# Swaps in a nanobody against an archaeal Roadblock/LAMTOR2 protein

The target is a Roadblock/LAMTOR2 domain-containing protein from Archaea.

Target sequence: MIEAALRTLTSTEEVQTVHFLEKDGFVIYAHGEEPVEEATTNMTRWQTLIETAEEKAMITLVMEHGYVILHPVGTRMLVVKCNRMANLGAIRTAIREVHWPA

Starting nanobody, numbered sequentially along the chain: EVQLVESGGGLVQPGGSLRLSCAASGFTISSYIMSWVRQAPGKGLEWIGRIRSDGSTGYNPSLKSLVTISRDNSKNTLYLQMNSLRAEDTATYYCAKILVGYEGGFPIYIIDYWGQGTTVTVSS

This is the structural model for those sequences.
Amino acid sequence: MIEAALRTLTSTEEVQTVHFLEKDGFVIYAHGEEPVEEATTNMTRWQTLIETAEEKAMITLVMEHGYVILHPVGTRMLVVKCNRMANLGAIRTAIREVHWPA
Amino acid sequence: EVQLVESGGGLVQPGGSLRLSCAASGFTISSYIMSWVRQAPGKGLEWIGRIRSDGSTGYNPSLKSLVTISRDNSKNTLYLQMNSLRAEDTATYYCAKILVGYEGGFPIYIIDYWGQGTTVTVSS
């Protein structure tokens, strides 16, 4: 199950939201208090940013109130928002170590 | 110490052209991937394109025919040329520095410096 695969992330105190999205913006999984409609509305913009990472790189955005981490998973995208207290290296490692269901 | 200052925004008529500038200080722009992004009122960030240290460019496919990114290394300044502007191009435009790193052999991109932005309004 997607929820079980993401439990390390969703149980981390500094992680505010976790969204797992299809290429067209359909929300496969959501955790946290951010409105799902906002994530869906902006999906094409996030997808474009991911596609410019020619090596399927994980992208970290440094924002005023925290960080947004974008990770491509095949044609899908994992979006993790966390506060400024987050250990980014640990968060990025947890993202890489997710066992995605087949 | 790192600063990015965007300029050149303003009011422009539909069909018009505009060149934006991003003056960088505190680092050498030719040593990094530099990028333009924009944010329309009430919308999320939209990536426009990038220029790599070797001068090669890449663009958002939906904007590719409308924009050109260039730089002047002697002025440490990044440029965005925009043509055939339409109302949907109304936005605040930002330049950004992209740091490329590796963690455990995997590439990461960090976008950690943004300018204050310059606002482009396209209206008749």

All structures and binding outcomes here are computed predictions, not laboratory measurements.

## I111F and D112N

What do I111F and D112N do in the nanobody's CDR3 loop?

Result: Computed binding rises sharply, and both swaps are kept. F111 retains isoleucine's backbone hydrogen bonds to target T60 and V62 and its packing against I59 and L61, while also reaching L49 and T52. N112 loosens contact with target V62. The larger ring plausibly fills a hydrophobic patch better, though neither swap is tested alone.

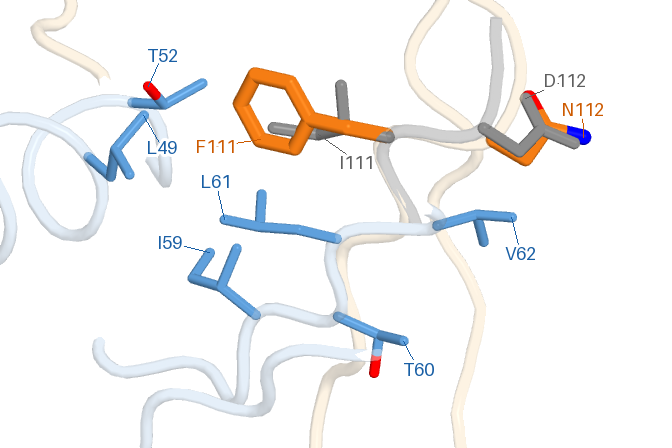
I111F and D112N near target L49, I59, L61 and V62, with old side chains gray, new ones orange and target residues blue. In every panel, a dashed line is a polar contact in that particular model; only those that persist from model to model count as bonds in the text.

## Y109E and N112D

What happens when Y109E joins N112D, which restores the original aspartate?

Result: This variant ranks higher and becomes the best design so far. E109 gives up tyrosine's packing against target T52 and A57, keeps the backbone bonds to M58 and T60, and adds a hydrogen bond to the backbone of E54. That bond may outweigh the cost of bringing two negative charges together. D112, like asparagine, only grazes target V62.

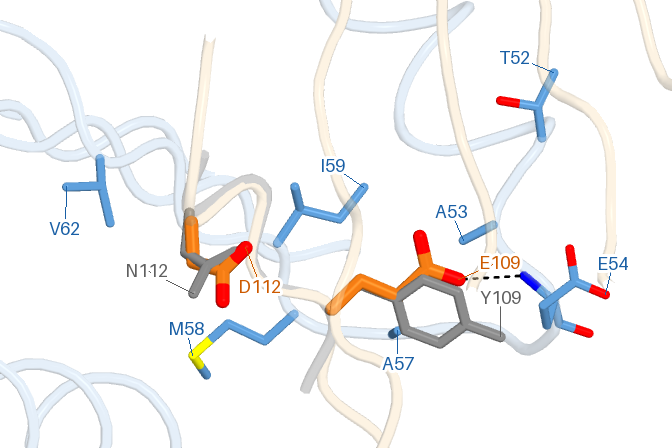
Y109E and N112D near target A53, E54 and V62.

## R50N and I108M

How does R50N in CDR2 fare alongside I108M in CDR3?

Result: The pair is predicted to be strongly deleterious and is dropped. N50 loses arginine's salt bridge to target E54. M108 reaches target R92, but binder E103 stops packing there. Either loss could contribute.

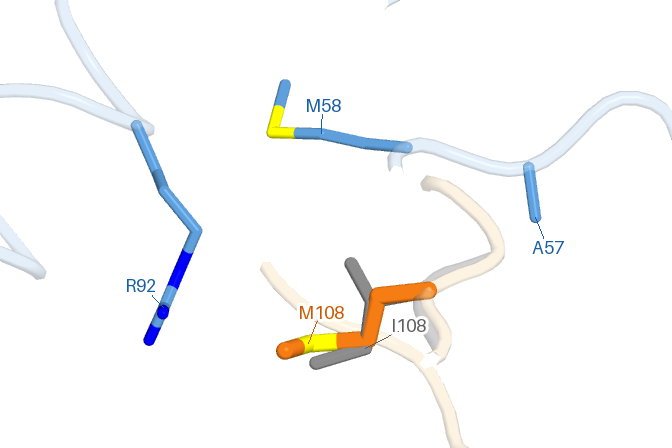
I108M near target A57, M58 and R92.

## I108F and I110L

What follows from replacing two CDR3 isoleucines with I108F and I110L?

Result: Computed binding goes down, so both isoleucines stay. F108 still only brushes target A57 and M58, while L110 touches V62 as well as T60. Binder E103 shifts its packing from target R92 to R96. These contacts do not clearly explain the decline.

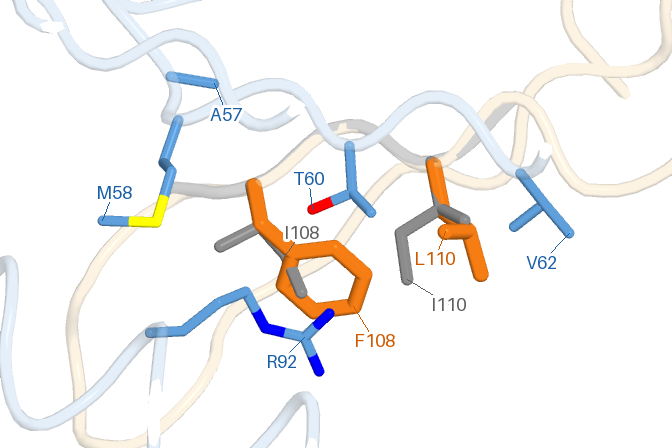
I108F and I110L near target M58, T60 and V62.

## E103Y and P107I

How does CDR3 respond to E103Y and P107I?

Result: The variant ranks far lower, has no reliable pose and is discarded. E103 forms salt bridges with target R92 and R96, which neutral tyrosine cannot replace. P107 rests against target E55 and A57, and its ring may shape the loop for backbone bonding to M58.

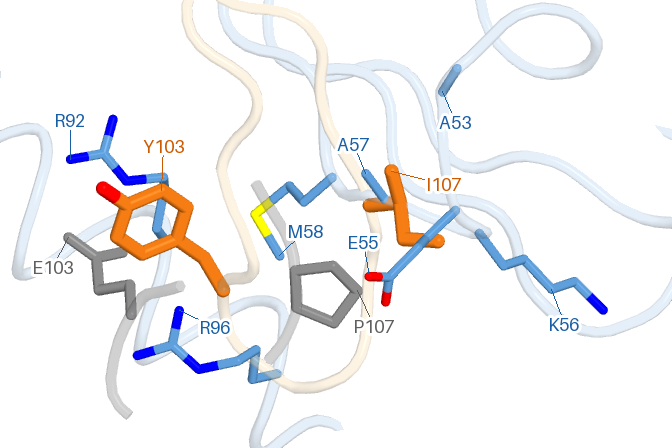
E103Y and P107I laid onto the earlier pose, near target E55, A57, R92 and R96.

## P107V and I108W

What if P107V is paired with its neighbor I108W?

Result: These swaps are expected to reduce affinity greatly, and neither is kept. The binder's placement becomes uncertain. Valine removes proline's backbone constraint, while tryptophan adds bulk where isoleucine scarcely meets the target. Either might unsettle the loop.

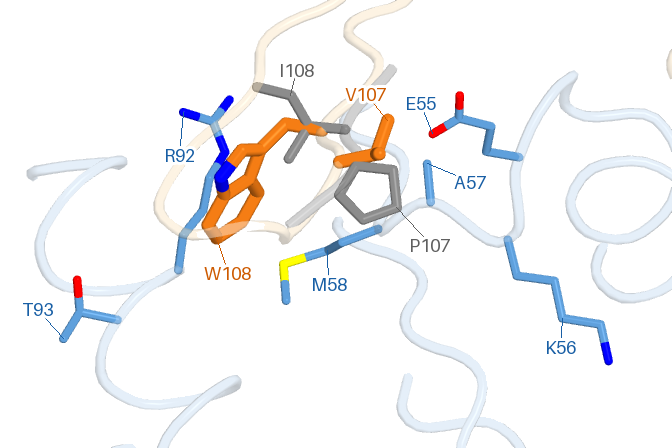
P107V and I108W near target E55, A57 and M58.

## E103D and P107S

How do the smaller side chains of E103D and P107S perform?

Result: Computed binding falls steeply, and the variant, lacking a dependable pose, is set aside. Aspartate keeps the negative charge but is one carbon shorter, so it may struggle to reach target R92 and R96. Losing the proline could equally be responsible.

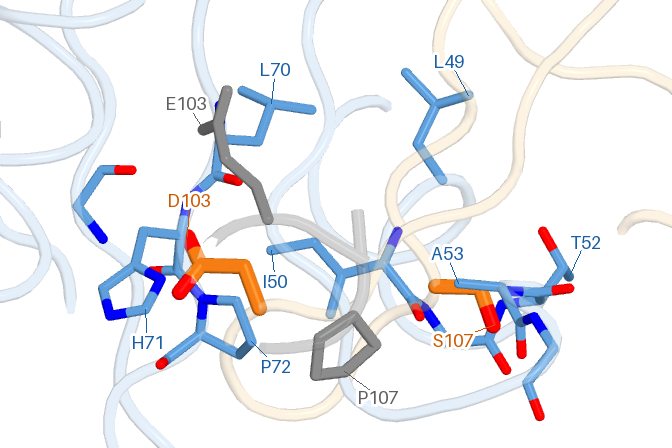
E103D and P107S laid onto the earlier pose, with target L49, E54 and H71.

## P107L and F111Y

What is the effect of P107L with F111Y?

Result: The pair underperforms badly in silico and is dropped. L107 keeps the contact with target A57 and the backbone bond to M58, but loses E55. Y111 makes the same contacts as phenylalanine. A looser loop, or a hydroxyl in hydrophobic surroundings, might explain the decline.

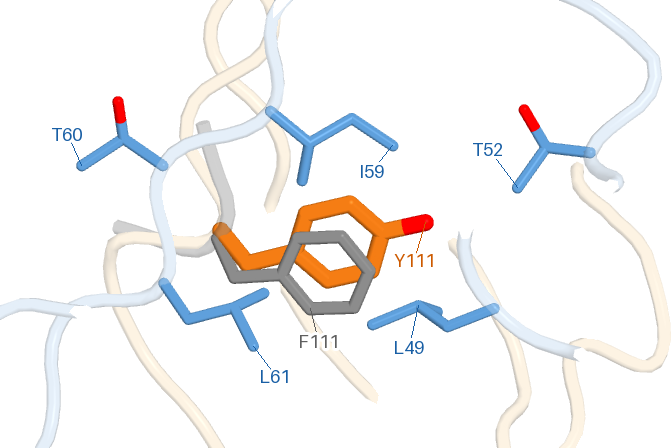
F111Y near target L49, I59 and L61.

## I33V and E103K

What does I33V in CDR1 do together with E103K?

Result: The variant ranks much lower, cannot be placed with confidence and is not kept. Lysine puts a positive charge where glutamate pairs with target R92 and R96, so repulsion is likely. Valine also shortens a side chain that rests against target E54.

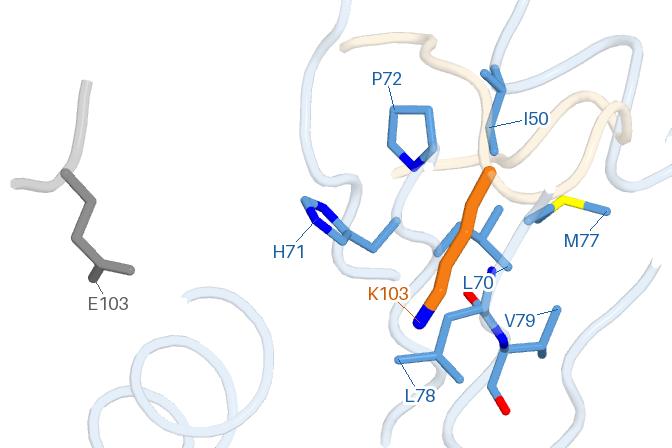
E103K laid onto the earlier pose, with target L70, H71 and P72.

## P107Y and E109G

How do P107Y and E109G affect the design?

Result: They are predicted to be highly deleterious and are discarded. No trustworthy pose emerges. In the best design so far, these positions pair with the backbone of target M58 and T60. Removing proline while adding glycine may leave that stretch too flexible.

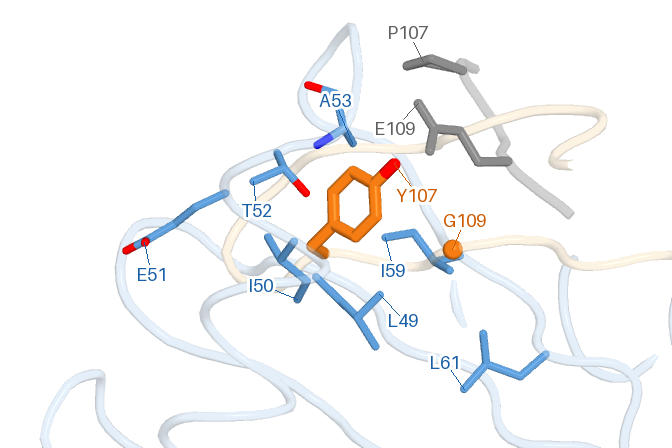
P107Y and E109G laid onto the earlier pose, with target T52, A53 and I59.

## I33H and I108L

What comes of combining I33H with I108L?

Result: The variant outperforms the best design so far in silico and replaces it. L108 packs against target M58 and R92, where isoleucine made little contact, and binder E109 gains target A57. H33 largely withdraws from target E54. Leucine's different branching may fit better, but its contribution cannot be separated from histidine's.

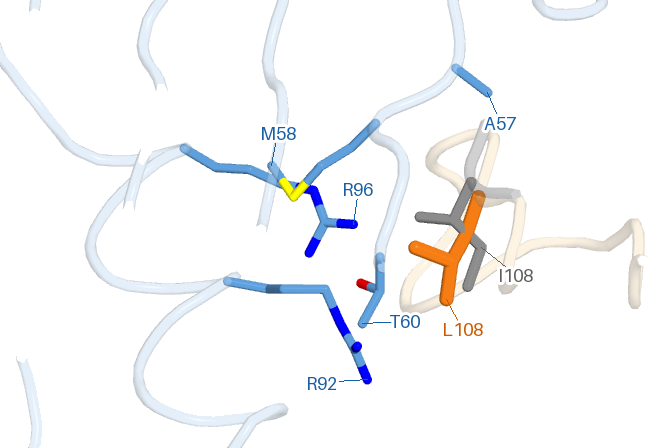
I108L near target A57, M58 and R92.

## R52E and F106V

How does R52E in CDR2 combine with F106V in CDR3?

Result: Computed binding drops sharply, the pose is unreliable, and neither swap is retained. R52 forms a salt bridge with target E54, which glutamate would probably repel. Valine removes the aromatic ring that lies against target R96.

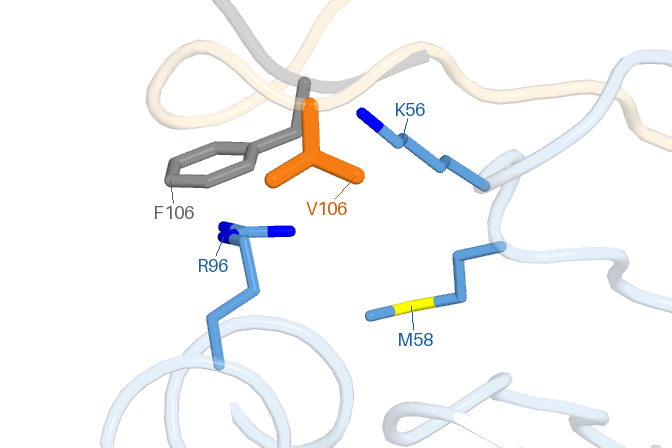
F106V near target K56, M58 and R96.

## L108W and E109P

What do the adjacent swaps L108W and E109P do?

Result: A large loss of affinity is expected, and the pair is dropped. The modelled placement is doubtful. Proline lacks a backbone NH, so it probably disrupts E109's pairing with the target strand at M58 and T60. Tryptophan may also fit poorly in leucine's place.

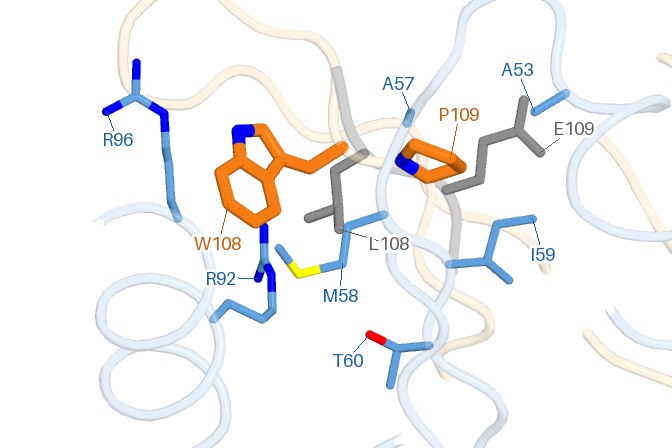
L108W and E109P near target M58, T60 and R92.

## L108N and D112E

How does the design fare with L108N and D112E?

Result: It ranks lower, so both swaps are undone. Polar N108 only skims target M58 and R92, although the longer E112 now packs against V62. The pose shifts, and the framework loses E46's salt bridge to target R45 and W47's hydrogen bond to target T48.

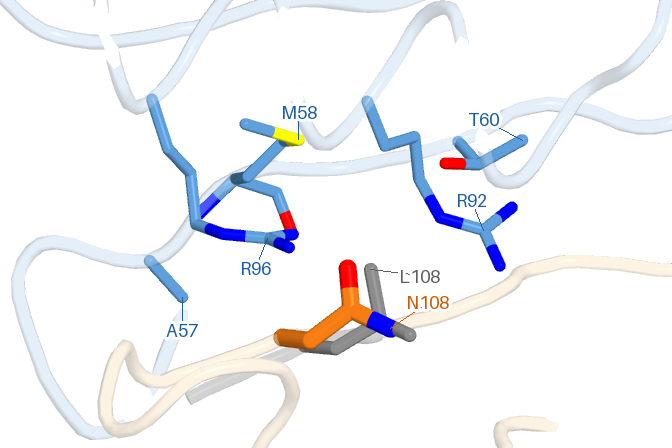
L108N near target M58, T60 and R92.

## I110A and F111A

What happens with two alanines, I110A and F111A?

Result: Computed binding goes far down, and the variant is discarded. The binder adopts a different pose, with A110 against target L49 instead of T60. A111 loses the packing against target L49, I59 and L61 and the backbone bond to V62. Large hydrophobic side chains here appear to hold CDR3 in position.

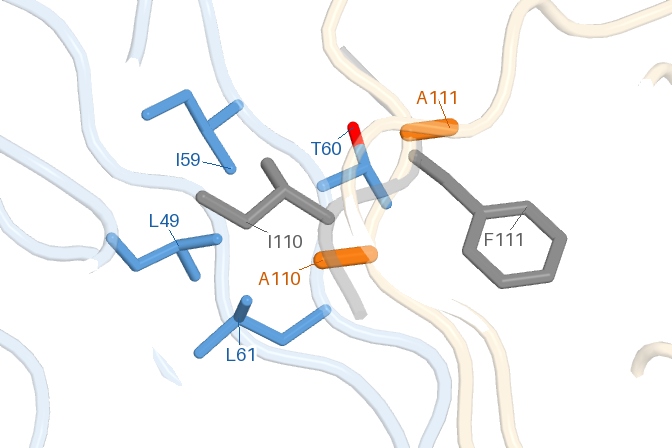
I110A and F111A near target L49, I59 and L61, with the old binder laid onto the new pose.

## R52K and L108W

How does R52K, which preserves the charge, perform with L108W?

Result: The pair underperforms by a wide margin in silico and is not kept. K52 fails to maintain the salt bridge to target E54, and W108 merely grazes M58. Hydrogen bonds to target N42, T48 and E55 also vanish. Positive charge alone may not suffice at position 52, though tryptophan could be the cause.

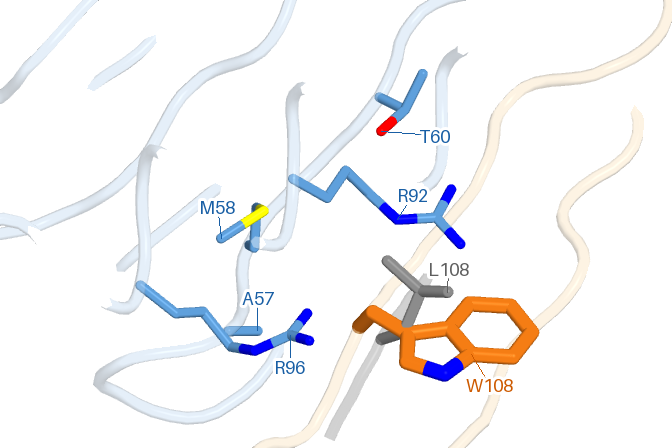
L108W near target M58, T60 and R92.

## R50L and F106W

What is the effect of R50L with F106W?

Result: The swaps are predicted to be deleterious and are dropped. W106 keeps the contact with target R96, adds M58 and H71, and bonds to the backbone of K56. Position 50 makes little contact either way. Binder W47 and E109 lose hydrogen bonds to target T48 and E54, respectively, which may offset the gains.

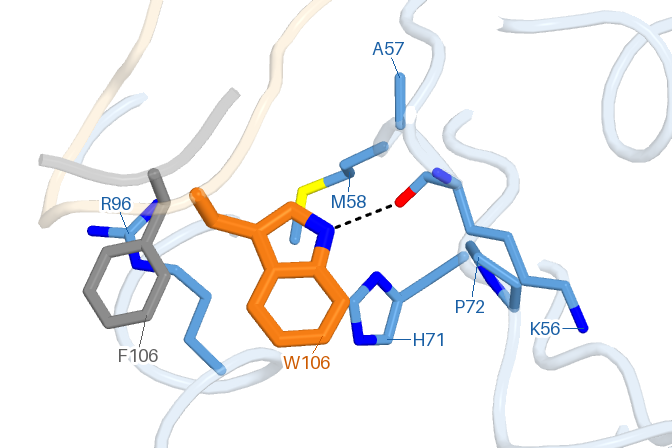
F106W near target K56, M58, H71 and R96.

## The final design

The best design overall carries I33H, I108L, Y109E and I111F. It ranks far higher than the starting nanobody, and its interface is predicted with confidence.

Final sequence: EVQLVESGGGLVQPGGSLRLSCAASGFTISSYHMSWVRQAPGKGLEWIGRIRSDGSTGYNPSLKSLVTISRDNSKNTLYLQMNSLRAEDTATYYCAKILVGYEGGFPLEIFDYWGQGTTVTVSS

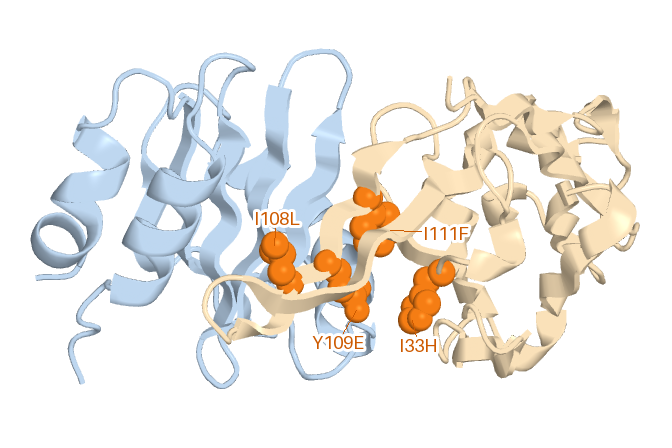
The final complex, with the target pale blue, the binder pale orange and changed side chains as orange spheres.

## What this target wants from a binder

The predictions favor a CDR3 whose positions 107, 109 and 111 pair, backbone to backbone, with target M58, T60 and V62. Because the swaps come in pairs, individual preferences are inferences: proline at 107, leucine at 108, glutamate at 109, and phenylalanine at 111 for the target's L49, I59 and L61 patch.

Around this core, they favor complementary charges: binder E103 against target R92 and R96, binder R52 against target E54, and binder E46 against target R45. The binder's aromatic W47 covers target T48, L49 and T52, while its F106 lies against target R96.

They argue against replacing P107, reversing the charge at 52 or 103, putting tryptophan at 108, using glycine or proline at 109, and shrinking 110 and 111 together.